Biochemist: The target is mitochondrial inner membrane protease subunit 2 from Physalacriaceae.

Target sequence: MPFISLLLRSQLRLLIYAPIPFLIARFYPITKITGRSMQPTINPDENQLWHDFALLDRVSMQARANFKRGDIVTLFSPIDPKRFMVKRVIAKEGDIVETLPPYPHPQVCVPEGHVWVEGDDPYHSDDSNTFGPIPAALIEAKVLFIVWPLSRIGSLQTPSVRHLGRLTRGSPEHRAAVAAVEREKWRESRVIPARW

Starting binder: MEENLNEDEKKAYKLFKKYLKKIGKLSEEAKEMAFYNFELYIEQTREEGGKSAEEMEEDLRILFKRMYKGYYGVDYKD

Predicted starting complex, target first:
């Protein structure tokens, strides 16, 4: 009965390996992202009828040094523990940031153990321009990329020069890509990185 | 700051200071940011119609446990 034995061995292997996807999902969950603070980068639908689902990385965030300027992270609000947020890391400890209103000081040196975070949407973001530098301890995970809807896979990446060249000039996709590059340049211009 | 707080907010402020000491060695800049965030928290609760001392104490306990776990890598034991 070789075909019955082969089938049984296949099912036994599935049972042995079945816990592995759940263990991986504990460290790399797929999570629905809600809210408007990262528009147009995340959840570009103005009516909020559709939401992006993203793959998260909880492993890299166990050490403060594992995120870079420009990374998108999940965090808890320093002023409301029930508020779960998604923001972009603009600056790290030791960096000097040009702030935006309503923050009372025009420049801030980010303290040790802190980060400066901002939403991509200037109209719908309650971020470090409101509450100042945030303890890095409040960061839970790094947002890696959008996994659903399928049309939005890859949308978190700032377009490269090569990618811009593949888009039709004047198309909506080309205009969105140019805007994303301009936003990234503007964010970088507001930061004087620490020199160590 | 304490002079501008109602009775429920004063209880929350006492707990906040206790937790700040328990986190341990923070730079003076980090302490200043923590007090600034506490003031914003209080302003936010007032705009939302106020919170009882018990509600604010629960909020602070949650924030402290997250901060502690972030700094030390282990859960705080009550």
């Amino acid at each position: 009965m070789p075909f019955i034995s082969l089938l049984l061995r296949s099912q036994l292997r599935l049972l042995i390996y079945a816990p592995i996807p759940f263990l991986i999902a504990r460290f790399y969950p797929i999570t629905k992202i809600t809210g408007r603070s990262m528009q147009p980068t995340i959840n570009p639908d103005e009516n909020q009828l559709w939401h992006d689902f993203a793959l998260l990385d909880r492993v890299s965030m166990q050490a403060r040094a594992n995120f870079k300027r420009g990374d998108i992270v999940t965090l808890f609000s320093p002023i409301d523990p029930k508020r779960f947020m998604v923001k972009r890391v603009i600056a790290k400890e030791g960096d000097i940031v040009e702030t935006l209103p309503p923050y009372p000081h025009p420049q801030v040196c980010v303290p040790e153990g802190h980060v400066w975070v901002e939403g991509d949407d200037p109209y719908h973001s309650d971020d470090s321009n409101t509450f100042g530098p945030i303890p890095a301890a409040l960061i839970e995970a790094k947002v890696l990329f959008i996994v659903w809807p399928l049309s939005r896979i890859g949308s978190l990446q700032t377009p490269s020069v090569r990618h811009l060249g593949r888009l039709t000039r004047g198309s909506p996709e080309h205009r969105a890509a140019v805007a994303a590059v301009e936003r990234e340049k503007w964010r970088e211009s507001r930061v004087i990185p620490a020199r160590w | 700051m304490e002079e501008n707080l109602n009775e429920d907010e004063k209880k929350a402020y006492k707990l906040f200071k206790k937790y700040l000491k328990k986190i341990g060695k923070l730079s003076e800049e980090a302490k200043e940011m923590a007090f600034y965030n506490f003031e914003l928290y209080i302003e936010q609760t007032r705009e939302e119609g106020g919170k009882s001392a018990e509600e604010m104490e629960e909020d602070l306990r949650i924030l402290f446990k997250r901060m502690y776990k972030g700094y030390y890598g282990v859960d705080y034991k009550d």

Structural biologist: All the structures and binding effects we discuss are computed predictions, not experimental measurements.

Biochemist: What happens with L to F at position 40 plus Y to A at position 71?

Structural biologist: The pair is expected to hurt badly. Binder L40, on helix 2, sits against target I79 and F131, while binder Y71, on helix 3, grazes target P135 and A137. The variant has no reliable placement. The larger ring may crowd position 40, but either mutation could be responsible.

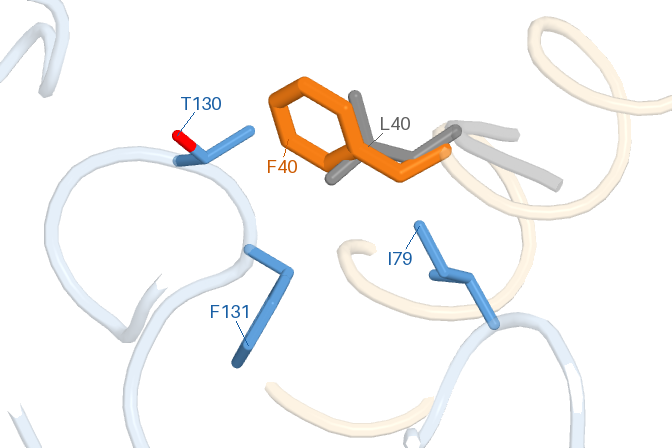
L to F at binder position 40, with the old side chain gray, the new one orange, and target I79, T130 and F131 blue. The close-ups each come from a single predicted structure, whose polar contacts are dashed; the text counts only contacts that most of the models share.

Biochemist: And L to N at position 40, alone?

Structural biologist: That too is expected to hurt greatly, leaving no convincing binding mode. Asparagine is close to leucine in size but polar, so it probably makes a poor partner for the target's oily I79 and F131.

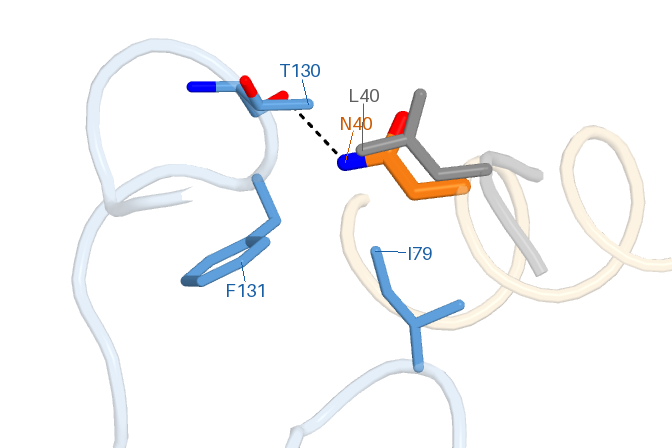
L to N at position 40, beside target I79, T130 and F131.

Biochemist: What about R to I at position 66 with G to L at position 70?

Structural biologist: They are expected to hurt severely. Binder R66 lies against target F76 and hydrogen-bonds to the backbone of target P81, while binder G70 only brushes target A137. The variant's placement is uncertain. Isoleucine's side chain cannot make that bond, and leucine may not fit where glycine does.

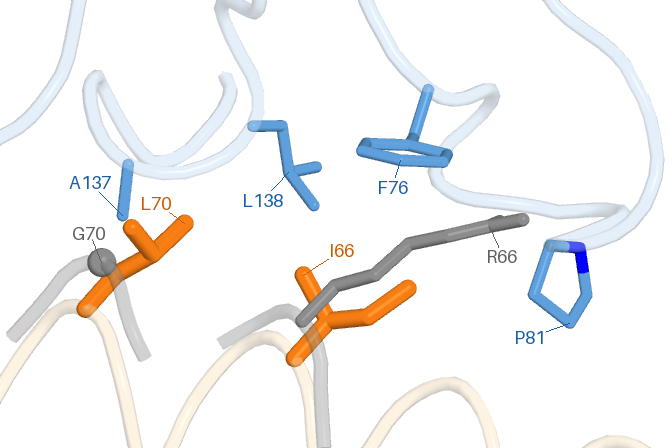
R to I at position 66 and G to L at position 70, with target F76, P81, A137 and L138.

Biochemist: How do Y to E at position 36 and L to Y at position 63 fare?

Structural biologist: This variant is expected to hurt a great deal, and no dependable complex emerges. Binder Y36 rests on target F131 and hydrogen-bonds to the target's T130 backbone, whereas binder L63 just skims target S77, P78 and P81. Swapping an aromatic contact for a charge is a plausible cause, though not an isolated one.

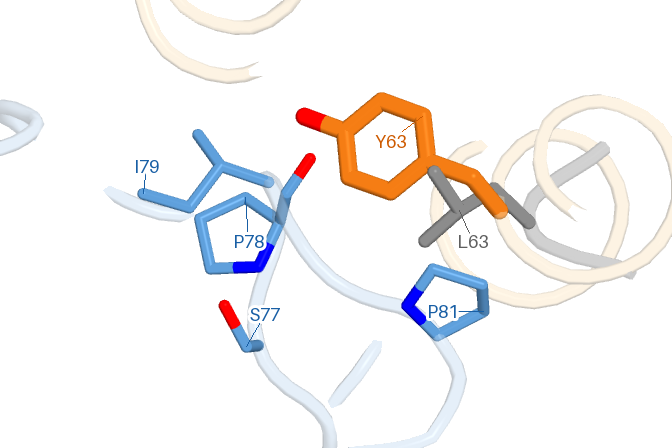
L to Y at position 63, overlaid on the earlier design's pose, with target S77, P78, I79 and P81.

Biochemist: And I to P at position 62?

Structural biologist: Proline is expected to hurt sharply. Binder I62 leans on target P81, and the variant cannot be placed with confidence. Proline lacks the backbone hydrogen that helices rely on, so it may distort helix 3.

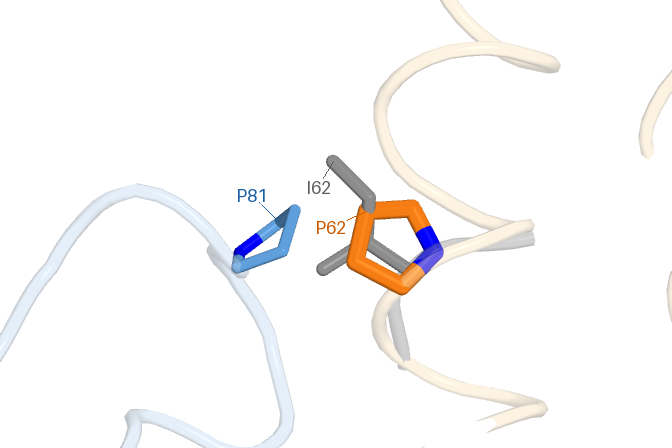
I to P at position 62, overlaid on the earlier design's pose, beside target P81.

Biochemist: What comes of K to I at position 31 and Q to K at position 44?

Structural biologist: Together they are expected to help, and this variant becomes the incumbent, the design that further mutations build on. Binder position 31 makes no lasting target contact either way. Binder Q44 hardly reaches target I79 and D80, but K44 settles against both. Its positive charge may suit D80 despite the target's nearby R83, although neither mutation can take sole credit.

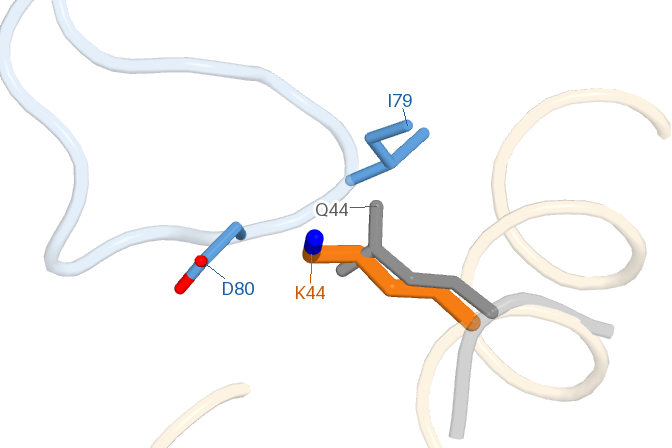
Q to K at position 44, with target I79 and D80.

Biochemist: How about L to P at position 63 with R to Y at position 66?

Structural biologist: Relative to the incumbent, that is expected to hurt. Binder position 63 trades target L138 for P81. Binder Y66 still meets target F76 but loses the backbone bond to P81. That loss, or proline in the helix, may outweigh the gains, which include a salt bridge from binder D59 to target K82.

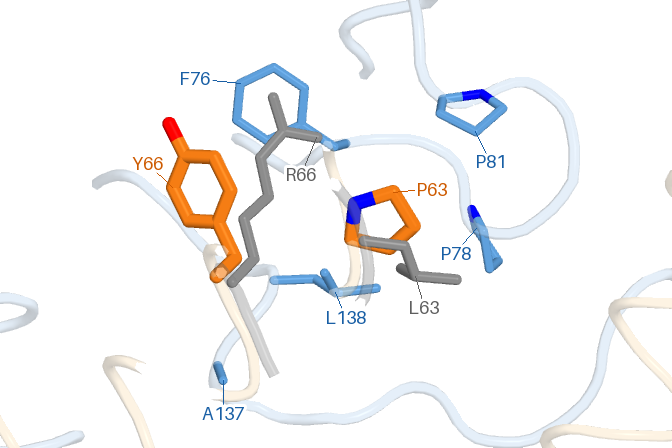
R to Y at position 66 and L to P at position 63, with target F76, P81 and L138.

Biochemist: And A to D at position 30?

Structural biologist: It is expected to hurt. Binder A30 lightly touches target H114, and aspartate adds only a glancing contact with target P111. Elsewhere contacts are both gained and lost, with binder N37 leaving target P78, for example. They offer no clear explanation.

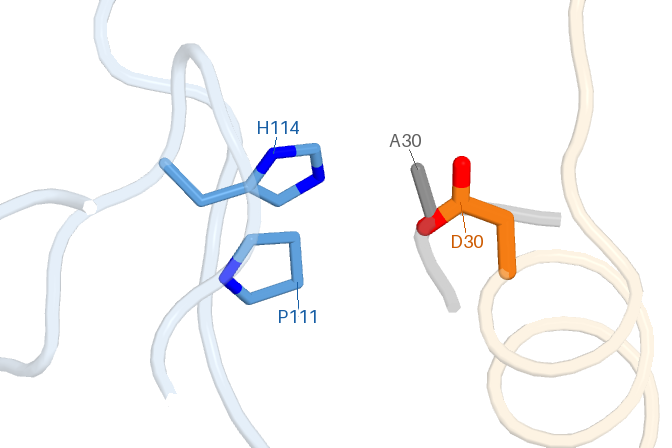
A to D at position 30, near target P111 and H114.

Biochemist: What does L to Y at position 40 do?

Structural biologist: Tyrosine is expected to hurt substantially. It keeps leucine's contacts with target I79 and F131, adds T130 and hydrogen-bonds to D126. However, binder N37, K44 and L63 lose target P78, D80 and L138, respectively. Considering the phenylalanine and asparagine variants too, I infer that this site prefers a nonpolar side chain of moderate size.

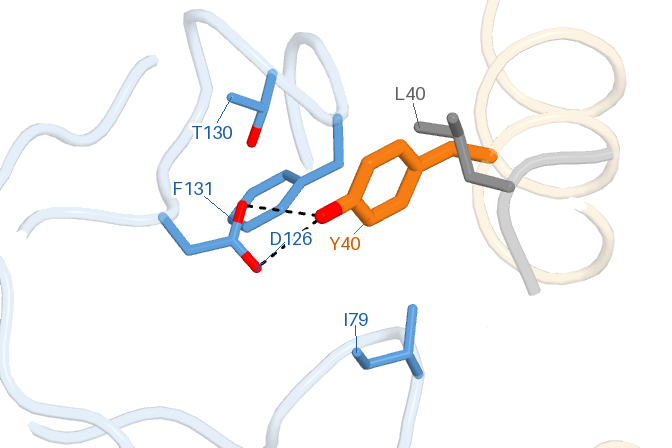
L to Y at position 40, among target I79, D126, T130 and F131.

Biochemist: What about I to M at position 62 and M to L at position 67?

Structural biologist: These are expected to help, and both join the incumbent. Binder M62 keeps target P81 and also reaches K82. Binder L67 covers target P135 and L138, where the previous incumbent's methionine meets only P135. Binder L63 picks up target P81 as well. Helix 3 seems to fit more snugly, though the two contributions cannot be separated here.

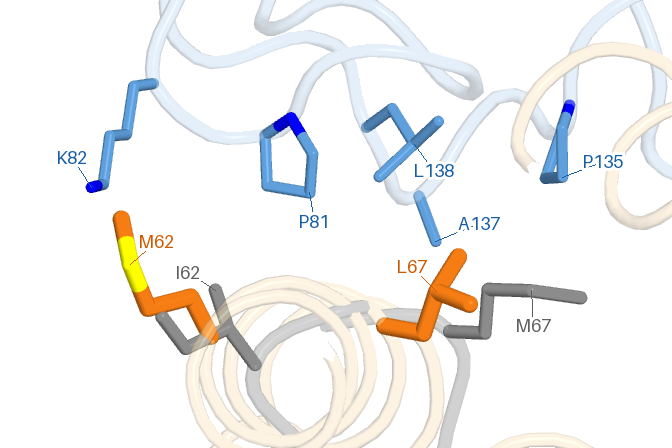
M to L at position 67 and I to M at position 62, with target P81, K82, P135 and L138.

Biochemist: And L to Y at position 63, now by itself?

Structural biologist: It is expected to make little difference, so the incumbent stays. Tyrosine retains target L138 but gives up P81, and binder Y71 loses target A137. This tolerance suggests that Y to E at position 36 is the main problem in the earlier pairing, although the background differs.

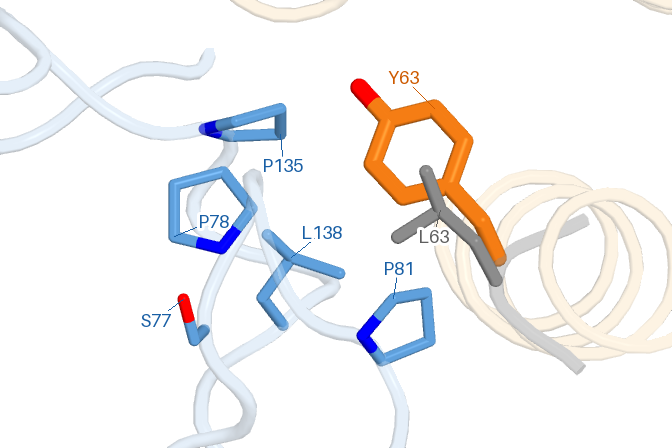
L to Y at position 63, with target P78, P81, P135 and L138.

Biochemist: What happens with M to T at position 62?

Structural biologist: Predicted binding is essentially unchanged, and the incumbent keeps methionine. Threonine holds target P81 but not K82, while binder Y36 regains its bond to the target's T130 backbone. Reaching K82 thus looks dispensable, which hints that binder L67 matters more in the earlier gain.

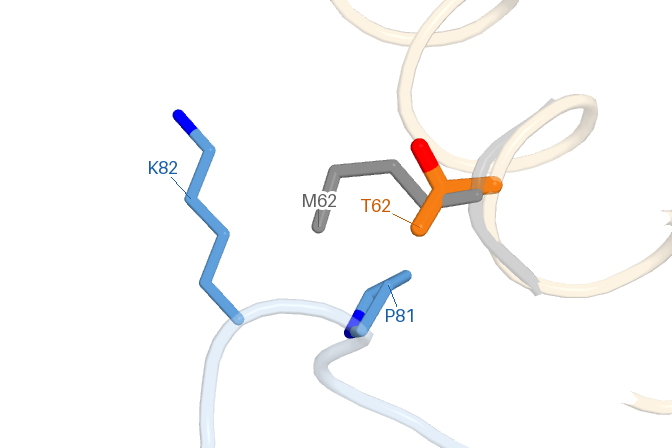
M to T at position 62, beside target P81 and K82.

Biochemist: How do E to D at position 29 and Y to L at position 36 compare?

Structural biologist: The combination is expected to hurt. Binder position 29 keeps target P111, but L36 loses tyrosine's contact with target F131 and finds no stable replacement. Binder N37 also loses its bond to the F131 backbone. Leucine probably lacks the ring's reach, though the shorter acid may contribute.

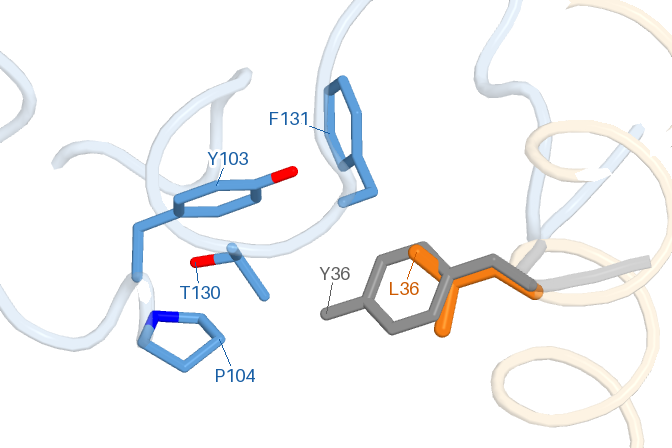
Y to L at position 36, with target Y103, P104, T130 and F131.

Biochemist: And R to T at position 66 with L to Y at position 67?

Structural biologist: Those are also expected to hurt. Binder T66 retains target F76 without arginine's bond to the P81 backbone. Binder Y67 still covers target P135 and L138, but binder M62 and L63 lose target K82 and L138, respectively. The missing bond or the bulkier ring could unsettle helix 3.

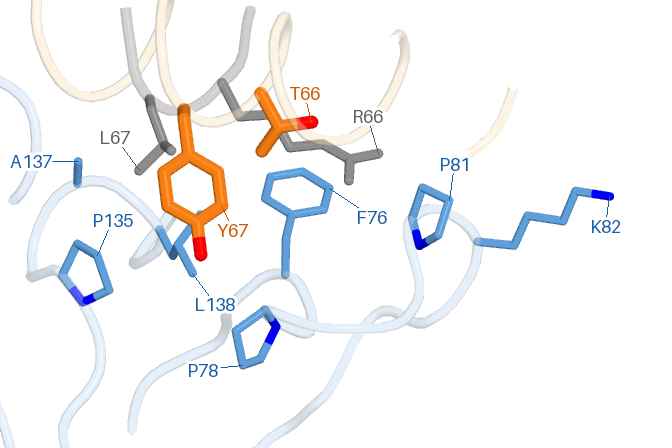
L to Y at position 67 and R to T at position 66, with target F76, P81, P135 and L138.

Biochemist: What about K to R at position 44 and L to E at position 67?

Structural biologist: They are expected to hurt heavily, and the binder shifts on the target. Binder R44 leaves target D80 for I79 and a salt bridge with D126, while lying near the like-charged R83. Binder E67 keeps target P135 and hydrogen-bonds to H114, but loses L138. The new polar contacts may not repay putting a charge against a nonpolar patch.

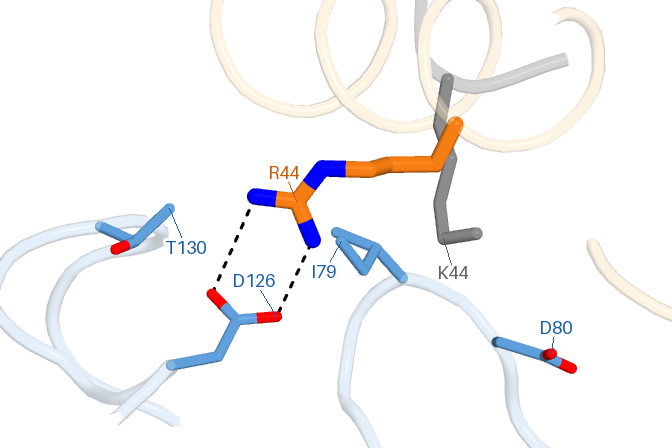
K to R at position 44, with target I79, D80, D126 and T130.

Biochemist: And K to H at position 44 with G to E at position 70?

Structural biologist: This pair is expected to hurt badly, with no trustworthy arrangement on the target. Binder K44 contacts target D80, and binder G70 sits just within reach of target A137. Histidine is shorter than lysine and mostly neutral, while glutamate adds bulk and charge. Both variants replacing G70 fare poorly, so space may be tight there, but each carries another mutation.

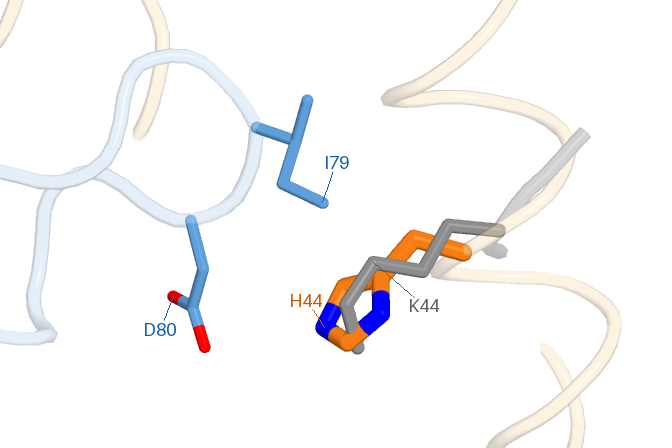
K to H at position 44, beside target I79 and D80.

Biochemist: What does M to N at position 33 do?

Structural biologist: Asparagine is expected to help, giving a new incumbent. Binder M33 rests on target G132 and P133, whereas N33 hydrogen-bonds to the P133 backbone. Binder Y36 also recovers its bond to the target's T130 backbone, although some packing is lost elsewhere. A short amide probably suits the accessible backbone of this target loop.

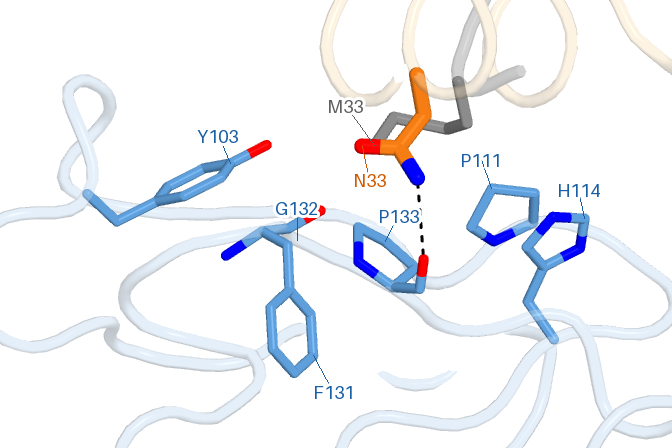
M to N at position 33, with target F131, G132 and P133.

Biochemist: How about D to K at position 59 and R to N at position 66?

Structural biologist: The two are expected to hurt greatly. Yet binder position 59 still touches target P81, and binder N66 preserves both the contact with target F76 and the P81 backbone bond. Among other rearrangements, binder L40, K44 and L63 lose target I79, D80 and L138, respectively. The local contacts don't explain the result, and keeping that bond is evidently not enough.

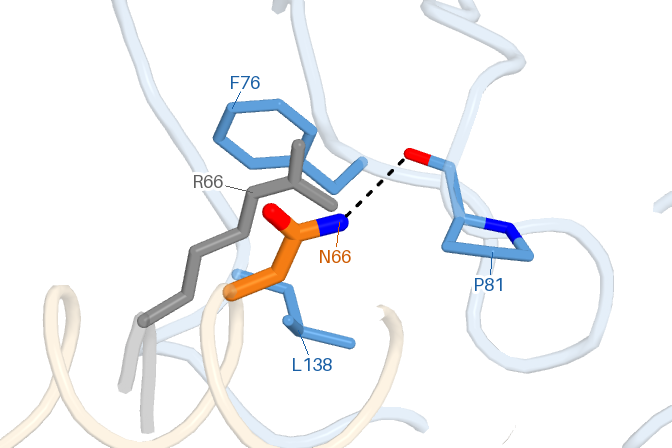
R to N at position 66, with target F76, P81 and L138.

Biochemist: Which design is best overall?

Structural biologist: The incumbent carrying K to I at position 31, M to N at position 33, Q to K at position 44, I to M at position 62 and M to L at position 67. Together these are expected to help greatly relative to the start, and the interface is confidently predicted.

Final binder: MEENLNEDEKKAYKLFKKYLKKIGKLSEEAIENAFYNFELYIEKTREEGGKSAEEMEEDLRMLFKRLYKGYYGVDYKD

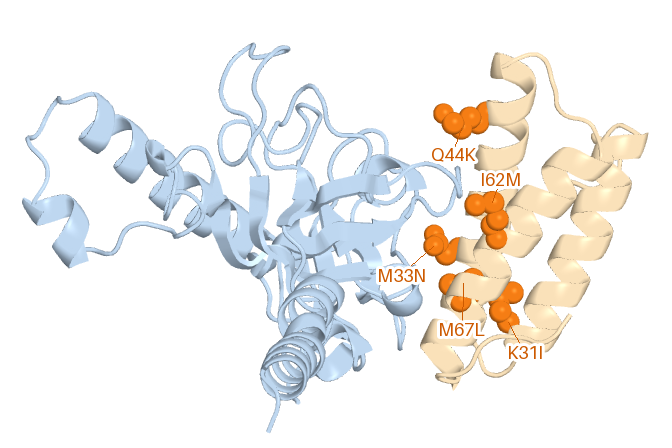
The whole final complex, with the target pale blue, the binder pale orange and side chains that differ from the start as orange spheres.

Biochemist: So what does this target want from a binder?

Structural biologist: The predictions favor two helices covering a largely nonpolar surface and hydrogen-bonding to its loop backbones. On helix 2, they favor leucine at position 40 against target I79 and F131, with binder Y41 also on I79. Binder N33, Y36 and N37 supply bonds to the backbones of target P133, T130 and F131, respectively, and the Y36 ring meets target Y103 and F131. Lysine at position 44 sits against target D80.

On helix 3, they favor arginine at position 66, spanning target F76 and the P81 backbone, and leucine at position 67 on target P135 and L138, though evidence for positions 44, 66 and 67 comes only from paired mutations. Positions 62 and 63 are more forgiving, accepting threonine and tyrosine, respectively.

The predictions argue against proline in helix 3, polar or aromatic replacements for binder L40 and aspartate at position 30. More tentatively, they disfavor losing the ring at position 36, placing a charge at 67 or adding bulk at 70.